The binder covers a surface of helices and loops where exposed tyrosines and leucines lie among charged side chains. This surface belongs to a type II toxin-antitoxin system HicA family toxin from Actinomycetes, and the design is a 78-residue minibinder with four helices. Every structure and binding effect described here comes from computation, not measurement.

Target: MDAMTAPAILADQLAERGLHVTNRGDHTVTVINPLRPHVGETVTDQGGRYITDYGYAIGVHGDEQATADRVAYLLGLPRPRLPRQPTHPEVAA

Starting design: MSKKEKKEKELEEELERRYAAMSEEDWDNWFDMMVSDGGYEALKKSLSRHIRVAKKKKDKATLKLLSERLDELEEAAQ

Backbone model:
Amino acid sequence: MDAMTAPAILADQLAERGLHVTNRGDHTVTVINPLRPHVGETVTDQGGRYITDYGYAIGVHGDEQATADRVAYLLGLPRPRLPRQPTHPEVAA
Amino acid sequence: MSKKEKKEKELEEELERRYAAMSEEDWDNWFDMMVSDGGYEALKKSLSRHIRVAKKKKDKATLKLLSERLDELEEAAQ
Repeated sequence: MDAMTAPAILADQLAERGLHVTNRGDHTVTVINPLRPHVGETVTDQGGRYITDYGYAIGVHGDEQATADRVAYLLGLPRPRLPRQPTHPEVAA
Repeated sequence: MSKKEKKEKELEEELERRYAAMSEEDWDNWFDMMVSDGGYEALKKSLSRHIRVAKKKKDKATLKLLSERLDELEEAAQ
């Protein structure tokens, strides 16, 4: 199994949620919602961040689960399952 | 009732089963994660664009869904 880059990790997280990854470049991931194929997102890995086509940072390296949740949300998937136990801010850990 | 439409309905039902309904506490925690680190602005901008695309494509179902999500996002920020 190859060592995974940050964009590859994000692409796997997106695919895990049911999105269709249409392009896996060195620094880019393009994904669509298979139920709404006119709605898609291209995310560029730049400067330790994941940048949308509109120039907005949708996430950061190391936080691919949250990034994938945001992308899935804006592409119209049902609310994604929490990928891990909920973290409540009342406890700093 | 095309074969394509049946496939899409089955996929939609599968995805909804996969994403079981969240409790209010689960929703709040998930939402906080979603809007952290500038996620709110990125989500708002991207939803607005996708809504414009859905309008241009005359995709009323997608337009309705994404508009409701933008409303959810804005309501929670108040």

Substituted residues are always the binder's, and the residues they touch are the target's. Each step modifies the running best, initially the starting design, and is compared with it.

Problem: Loop residue M22 rests on target L82, and L66 in helix 4 grazes L74 and G76. What do M22I and L66E do?

Solution: The modelled interface deteriorates. I22 moves to target D69 and E66 meets V39, while hydrogen bonds to R70 and Y54 disappear. A carboxylate probably suits this nonpolar patch poorly.

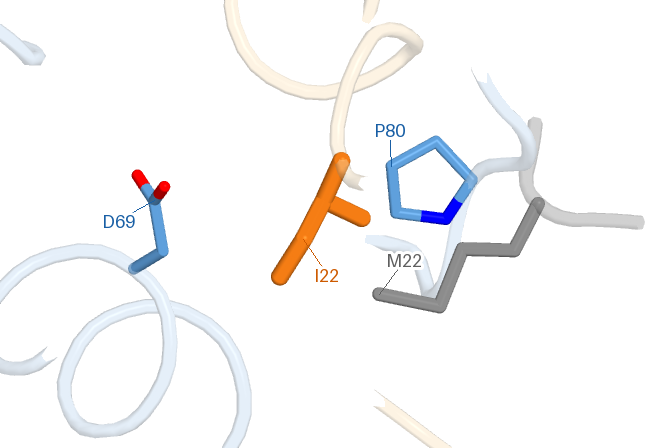
M22I near target D69 and P80, with the old side chain gray, the new one orange and target residues blue. Dashes in these pictures mark polar contacts in a single prediction; some don't hold up in repeat predictions, and the text doesn't count them.

Problem: Y19 lies along target P78 to R81, H50 hydrogen-bonds to E41, L66 grazes L74, and R69 hydrogen-bonds to the backbone of Y73 and L77. How do Y19M, H50K, L66F and R69I fare?

Solution: This is a better predicted binder and becomes the running best. In a shifted pose, M19 nestles against target D69, A72, Y73, L77 and P80, K50 forms a salt bridge with E41, F66 covers V39 and L75, and I69 leans on Y73. Nonpolar packing and charge pairing may both help, though neither is isolated.

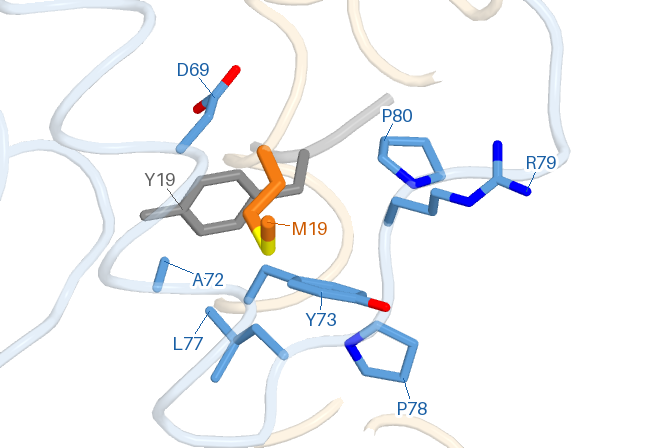
Y19M with target D69, A72, Y73 and L77 to P80.

Problem: A20 hardly reaches target D69, and K57 in helix 3 lies against H38. What follows from A20K and K57H?

Solution: Predicted binding is essentially unchanged, so the running best stays. Both new side chains merely repeat the old contacts.

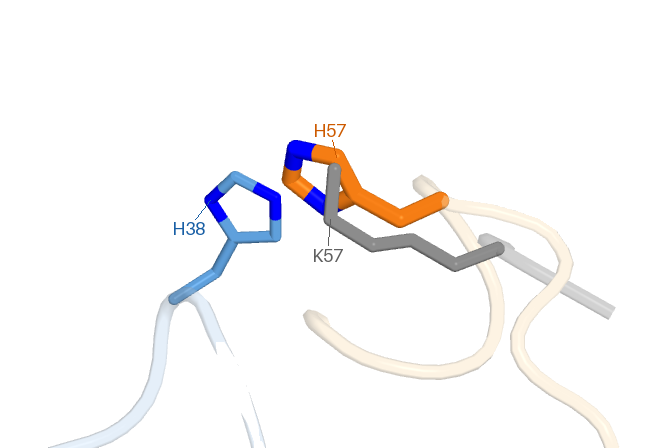
K57H beside target H38.

Problem: E12 pairs with target R36, R18 touches E16 and R17, A21 meets Q65 and D69, and L43 sits on Y54, Y56 and L74. What about E12W, R18T, A21Q and L43Y?

Solution: The result is a far poorer predicted binder, with no reliable placement on the target. Larger side chains might crowd the interface, but the cause cannot be traced.

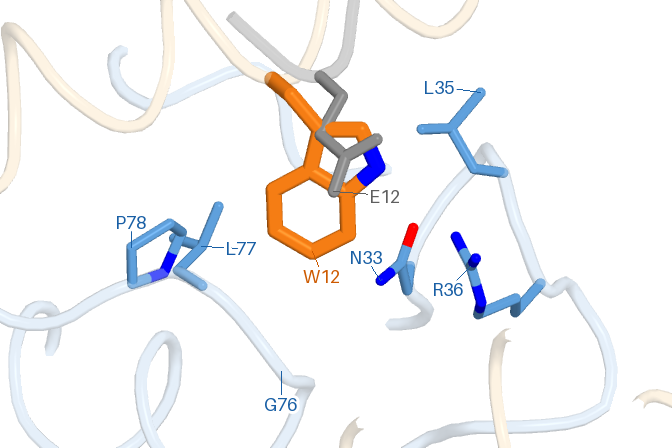
E12W with target N33, L35, R36 and G76 to P78.

Problem: S23 has no lasting partner, D37 brushes target Y56, K57 touches H38 and I69 touches Y73. Where do S23E, D37E, K57F and I69F lead?

Solution: The modelled interface deteriorates sharply and the pose shifts. The phenylalanines keep the old partners and E37 finds none, but E23 lands near target D69, suggesting repulsion between like charges.

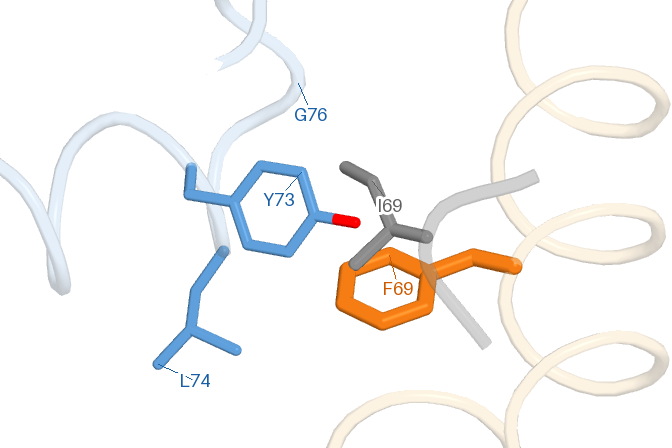
I69F with target Y73, L74 and G76.

Problem: M19 lies against target A72, Y73 and L77, S23 is free, L43 covers Y54 and Y56, and K50 pairs with E41. What comes of M19V, S23V, L43R and K50P?

Solution: They make a much poorer predicted binder that has no dependable pose. Proline removes the charge and may distort helix 3, although the other substitutions could share the blame.

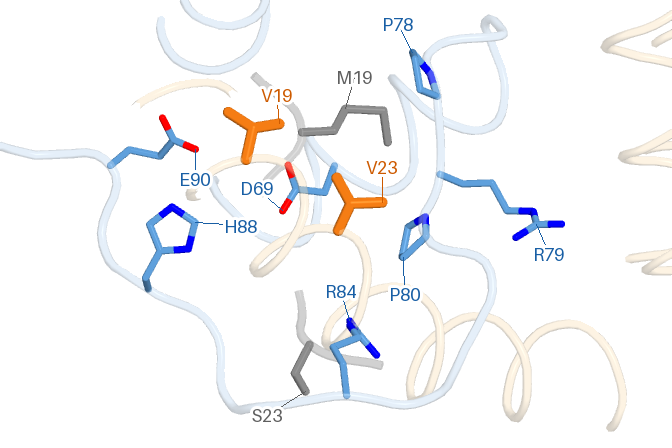
M19V and S23V with target D69, P78 to P80 and R84.

Problem: K57 touches target H38, while T62 and L65 in helix 4 lie against R36. What is the effect of K57H, T62S and L65V?

Solution: The modelled interface improves, and all three are carried forward. S62 hydrogen-bonds to target R36, V65 touches R36 and G76, and binder F66 now reaches R36 too. Since K57H made little difference alongside A20K, the smaller helix 4 side chains are the likelier cause, perhaps allowing a closer fit.

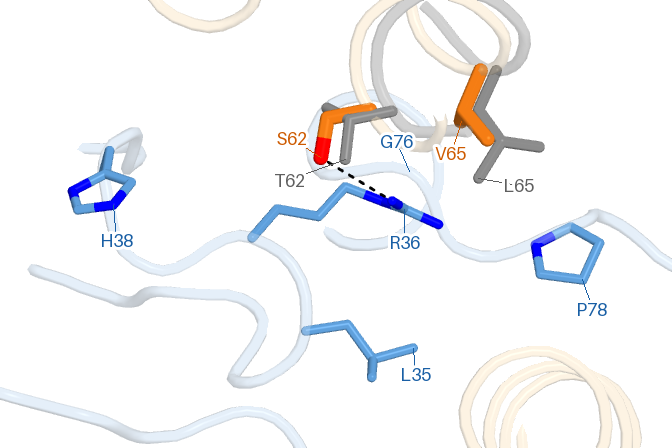
L65V and T62S with target L35, R36, H38 and G76.

Problem: E12 skims target P78, F31 touches Y73 and R79, K50 pairs with E41, and A61 skims R36. How does the design take E12D, F31L, K50I and A61L?

Solution: It becomes a far poorer predicted binder, without a trustworthy pose. Isoleucine cannot form the salt bridge to target E41, one possible cause among several.

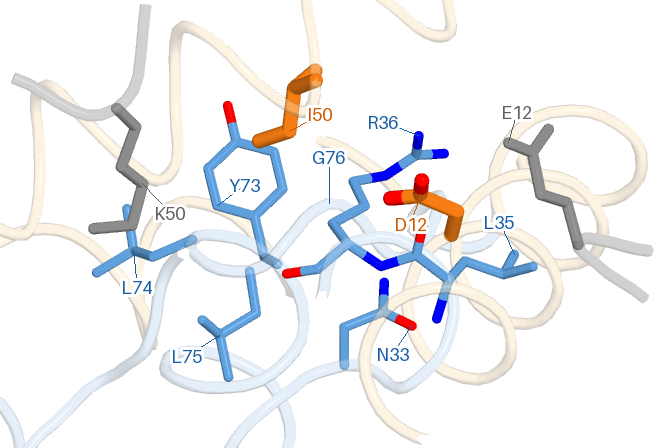
K50I and E12D with target L35, R36, L74 and L75.

Problem: E16 touches target P78, A20 grazes D69, L43 covers Y54, Y56 and L74, and L47 grazes L74. What happens with E16T, A20R, L43N and L47E?

Solution: The modelled interface deteriorates. T16 and R20 make little contact, N43 keeps only target L74, and E47 approaches E41. Lost nonpolar cover and neighbouring negative charges are plausible costs.

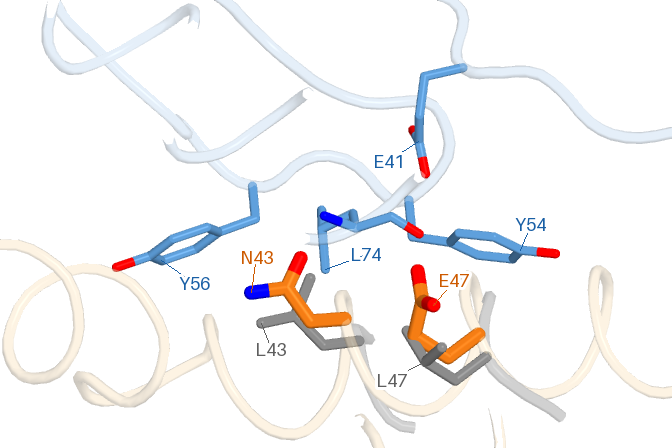
L43N and L47E with target E41, Y54, Y56 and L74.

Problem: L15 touches target L77, A21 meets Q65 and D69, G39 brushes Y56, and L43 spans Y54, Y56 and L74. What do L15E, A21M, G39K and L43I bring?

Solution: They yield a poorer predicted binder. E15 loses its partner, M21 turns to target P80, and K39 and I43 touch only Y56. Binder M19 also leaves D69 and A72, so the larger residue at 21 may unseat the loop.

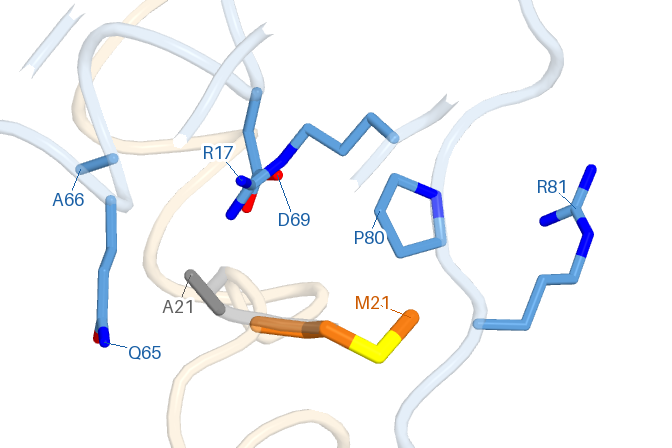
A21M with target Q65, A66, D69 and P80.

Problem: In helix 1, L15 rests on target L77 and E16 on P78. How do L15Q and E16A turn out?

Solution: The modelled interface improves, giving a new running best. Q15 keeps target L77 and adds a hydrogen bond to N33, while A16 still touches P78. Glutamine seems suited to a spot offering both packing and a polar partner, though the alanine may contribute.

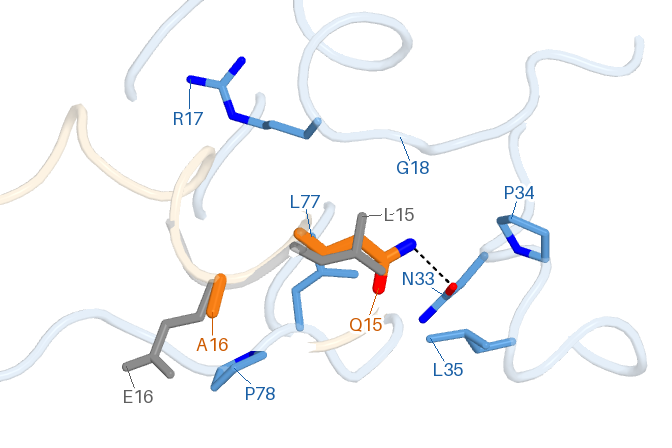
L15Q and E16A with target N33, L35, L77 and P78.

Problem: M19 touches target D69, A72, Y73 and L77, W27 spans D69, R70, Y73 and R79, and S62 hydrogen-bonds to R36. What results from M19L, W27Y and S62W?

Solution: A much poorer predicted binder emerges, in a different pose. L19 slides to target R79 and P80, Y27 only skims Y73 and R79, and W62 packs on R36 and V39 without the hydrogen bond. Each plausibly loosens the fit.

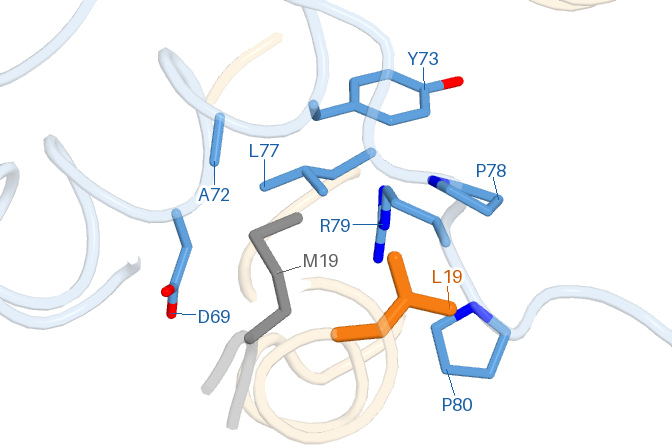
M19L with target D69, A72, Y73 and L77 to P80.

Problem: L11 touches target L35, E12 pairs with R36, E24 touches L82, and M34 touches Y56. What do L11Q, E12S, E24K and M34G change?

Solution: The modelled interface deteriorates greatly. Q11 stays on target L35, but the other new residues hardly touch anything. Glycine gives up packing on Y56 and may weaken helix 2.

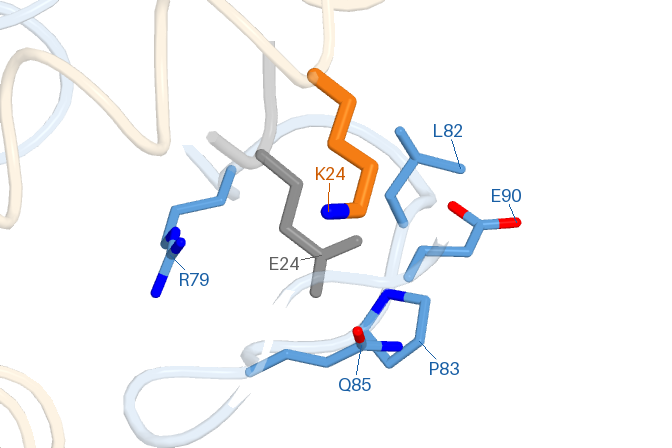
E24K with target R79, L82 and P83.

Problem: E12 pairs with target R36, Q15 hydrogen-bonds to N33, E24 touches L82, and F31 touches Y73. What is the outcome of E12M, Q15F, E24K and F31Y?

Solution: Predicted binding holds roughly level, and the running best is kept. The pose shifts, with M12 on target P34, L35, L77 and P78, and F15 on R17, D69, A72 and L77. K24 and Y31 make little contact. New packing apparently offsets the lost polar bonds.

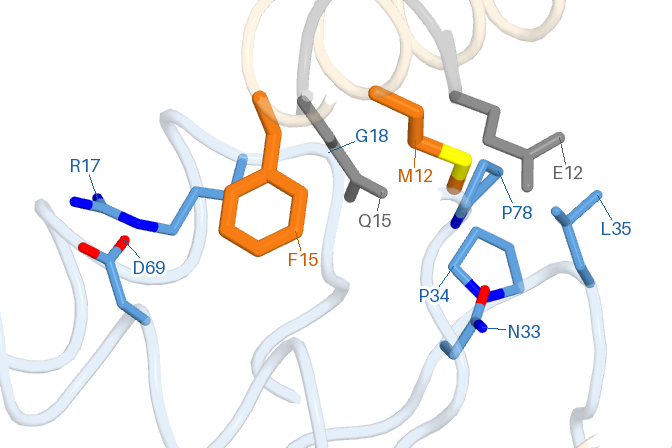
Q15F and E12M with target R17, N33 to L35, D69 and P78.

Problem: Q15 bonds to target N33, A16 touches P78, M22 lies on A66, D69 and R70, and K50 pairs with E41. Where do Q15K, A16E, M22Q and K50M take the design?

Solution: The modelled interface deteriorates severely as the pose moves. K15, E16 and Q22 have no steady partners, and M50 touches target V39 and L75 without a salt bridge. Several anchors seem to fail together.

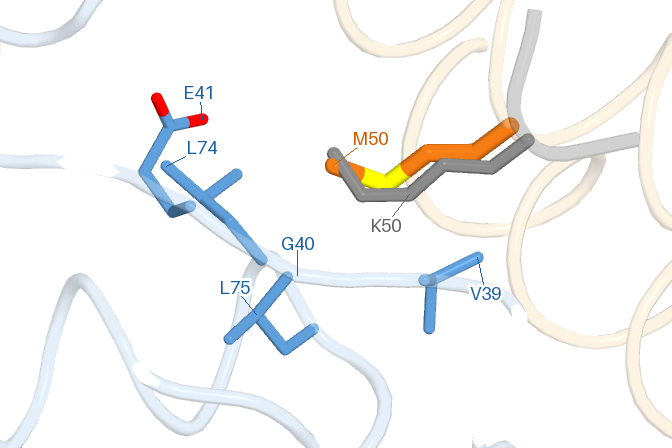
K50M with target V39, E41, L74 and L75.

Problem: M19 sits against target A72, Y73 and L77, A21 meets Q65 and D69, and K50 pairs with E41. How do M19Y, A21S and K50H perform?

Solution: This is a far poorer predicted binder with a shifted pose. Y19 lies on target D69 and P78 to P80, S21 loses contact, and H50 replaces the salt bridge with a hydrogen bond. The two reversions may undo the earlier gain.

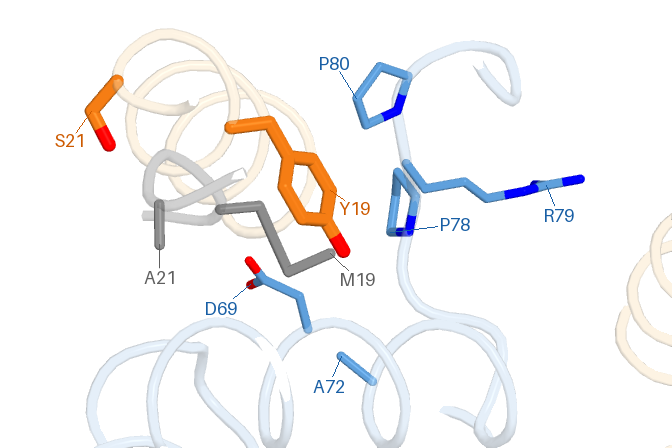
M19Y and A21S with target D69, A72 and P78 to P80.

Problem: M19 contacts target D69, A72, Y73 and L77, and V53 contacts H38 and V39. What about M19Y with V53L?

Solution: The modelled interface deteriorates markedly. L53 loses target H38, yet Y19 extends to P78, R79 and P80 and hydrogen-bonds to the backbone of Y73 and L77. The contacts do not readily explain so large a loss.

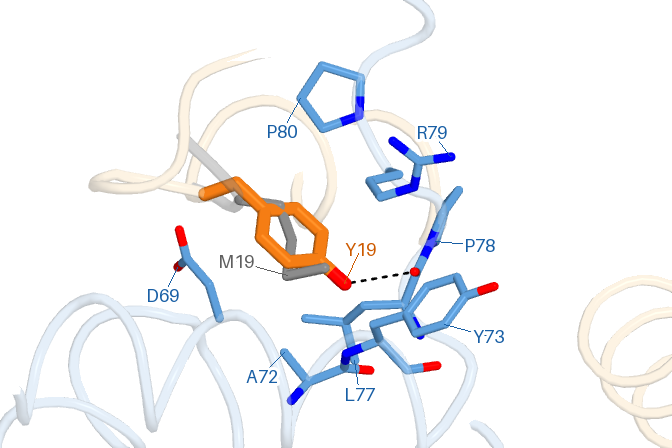
M19Y with target D69, A72, Y73 and L77 to P80.

Problem: M19 rests against target A72, Y73 and L77, and A61 hardly reaches R36. What do M19N and A61Y do?

Solution: They give a much poorer predicted binder. Y61 touches target R36, while N19 hydrogen-bonds to R17 and the P78 backbone but leaves A72 and Y73. A short polar side chain probably fills this site less well than methionine.

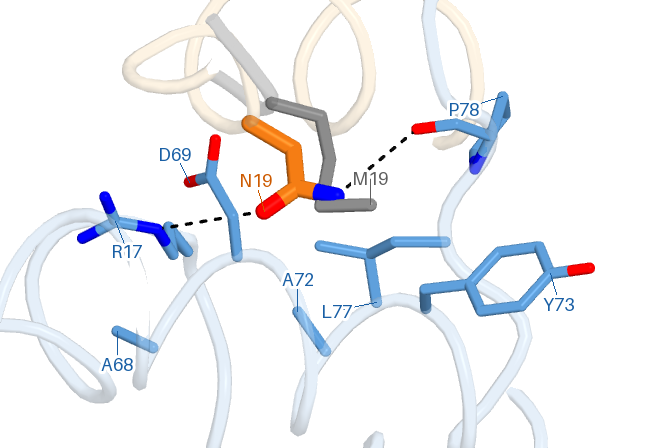
M19N with target R17, A72, Y73, L77 and P78.

Problem: In helix 2, E24 touches target L82 and F31 touches Y73. What follows from E24F and F31Y?

Solution: The modelled interface deteriorates steeply, even though F24 adds target P83 and Y31 hydrogen-bonds to Y73 and R79. Binder E12 loses R36 and A21 loses Q65 and D69, so the local gains may cost fit elsewhere.

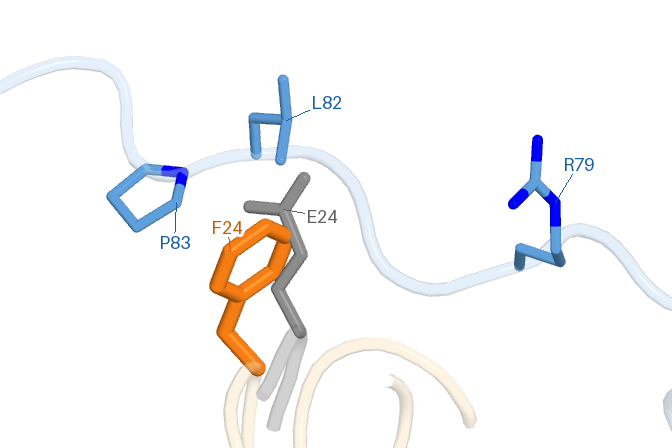
E24F with target R79, L82 and P83.

The overall best carries L15Q, E16A, Y19M, H50K, K57H, T62S, L65V, L66F and R69I. It is a far better predicted binder than the start, with a confidently modelled interface.

Final design: MSKKEKKEKELEEEQARRMAAMSEEDWDNWFDMMVSDGGYEALKKSLSRKIRVAKKHKDKASLKVFSEILDELEEAAQ

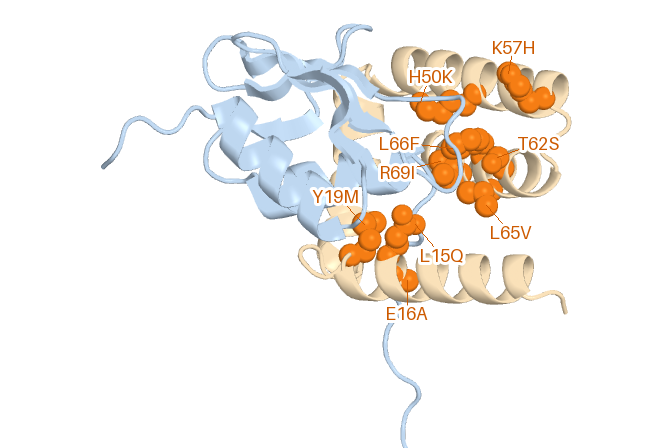
The final complex, with the target pale blue, the binder pale orange and side chains that differ from the start as orange spheres.

The predictions favor nonpolar and aromatic cover around target Y73, supplied by binder M19, W27, W30, F31 and I69, with L43 on Y54, Y56 and L74 and F66 on V39 and L75. Binder A21 and M22 hold the loop against target D69 through backbone hydrogen bonds. Polar partners complete the fit: K50 for target E41, Q15 for N33, and S62, beside a compact V65, for R36. Positions 12 and 15 can apparently trade their polar bonds for packing.

Because substitutions always come in groups, individual preferences remain inferences. The predictions argue against acidic side chains near target D69, E41 or V39, against proline or glycine replacing helical contact residues, and against giving up M19, A21, L43 or K50, even when the replacement offers new contacts.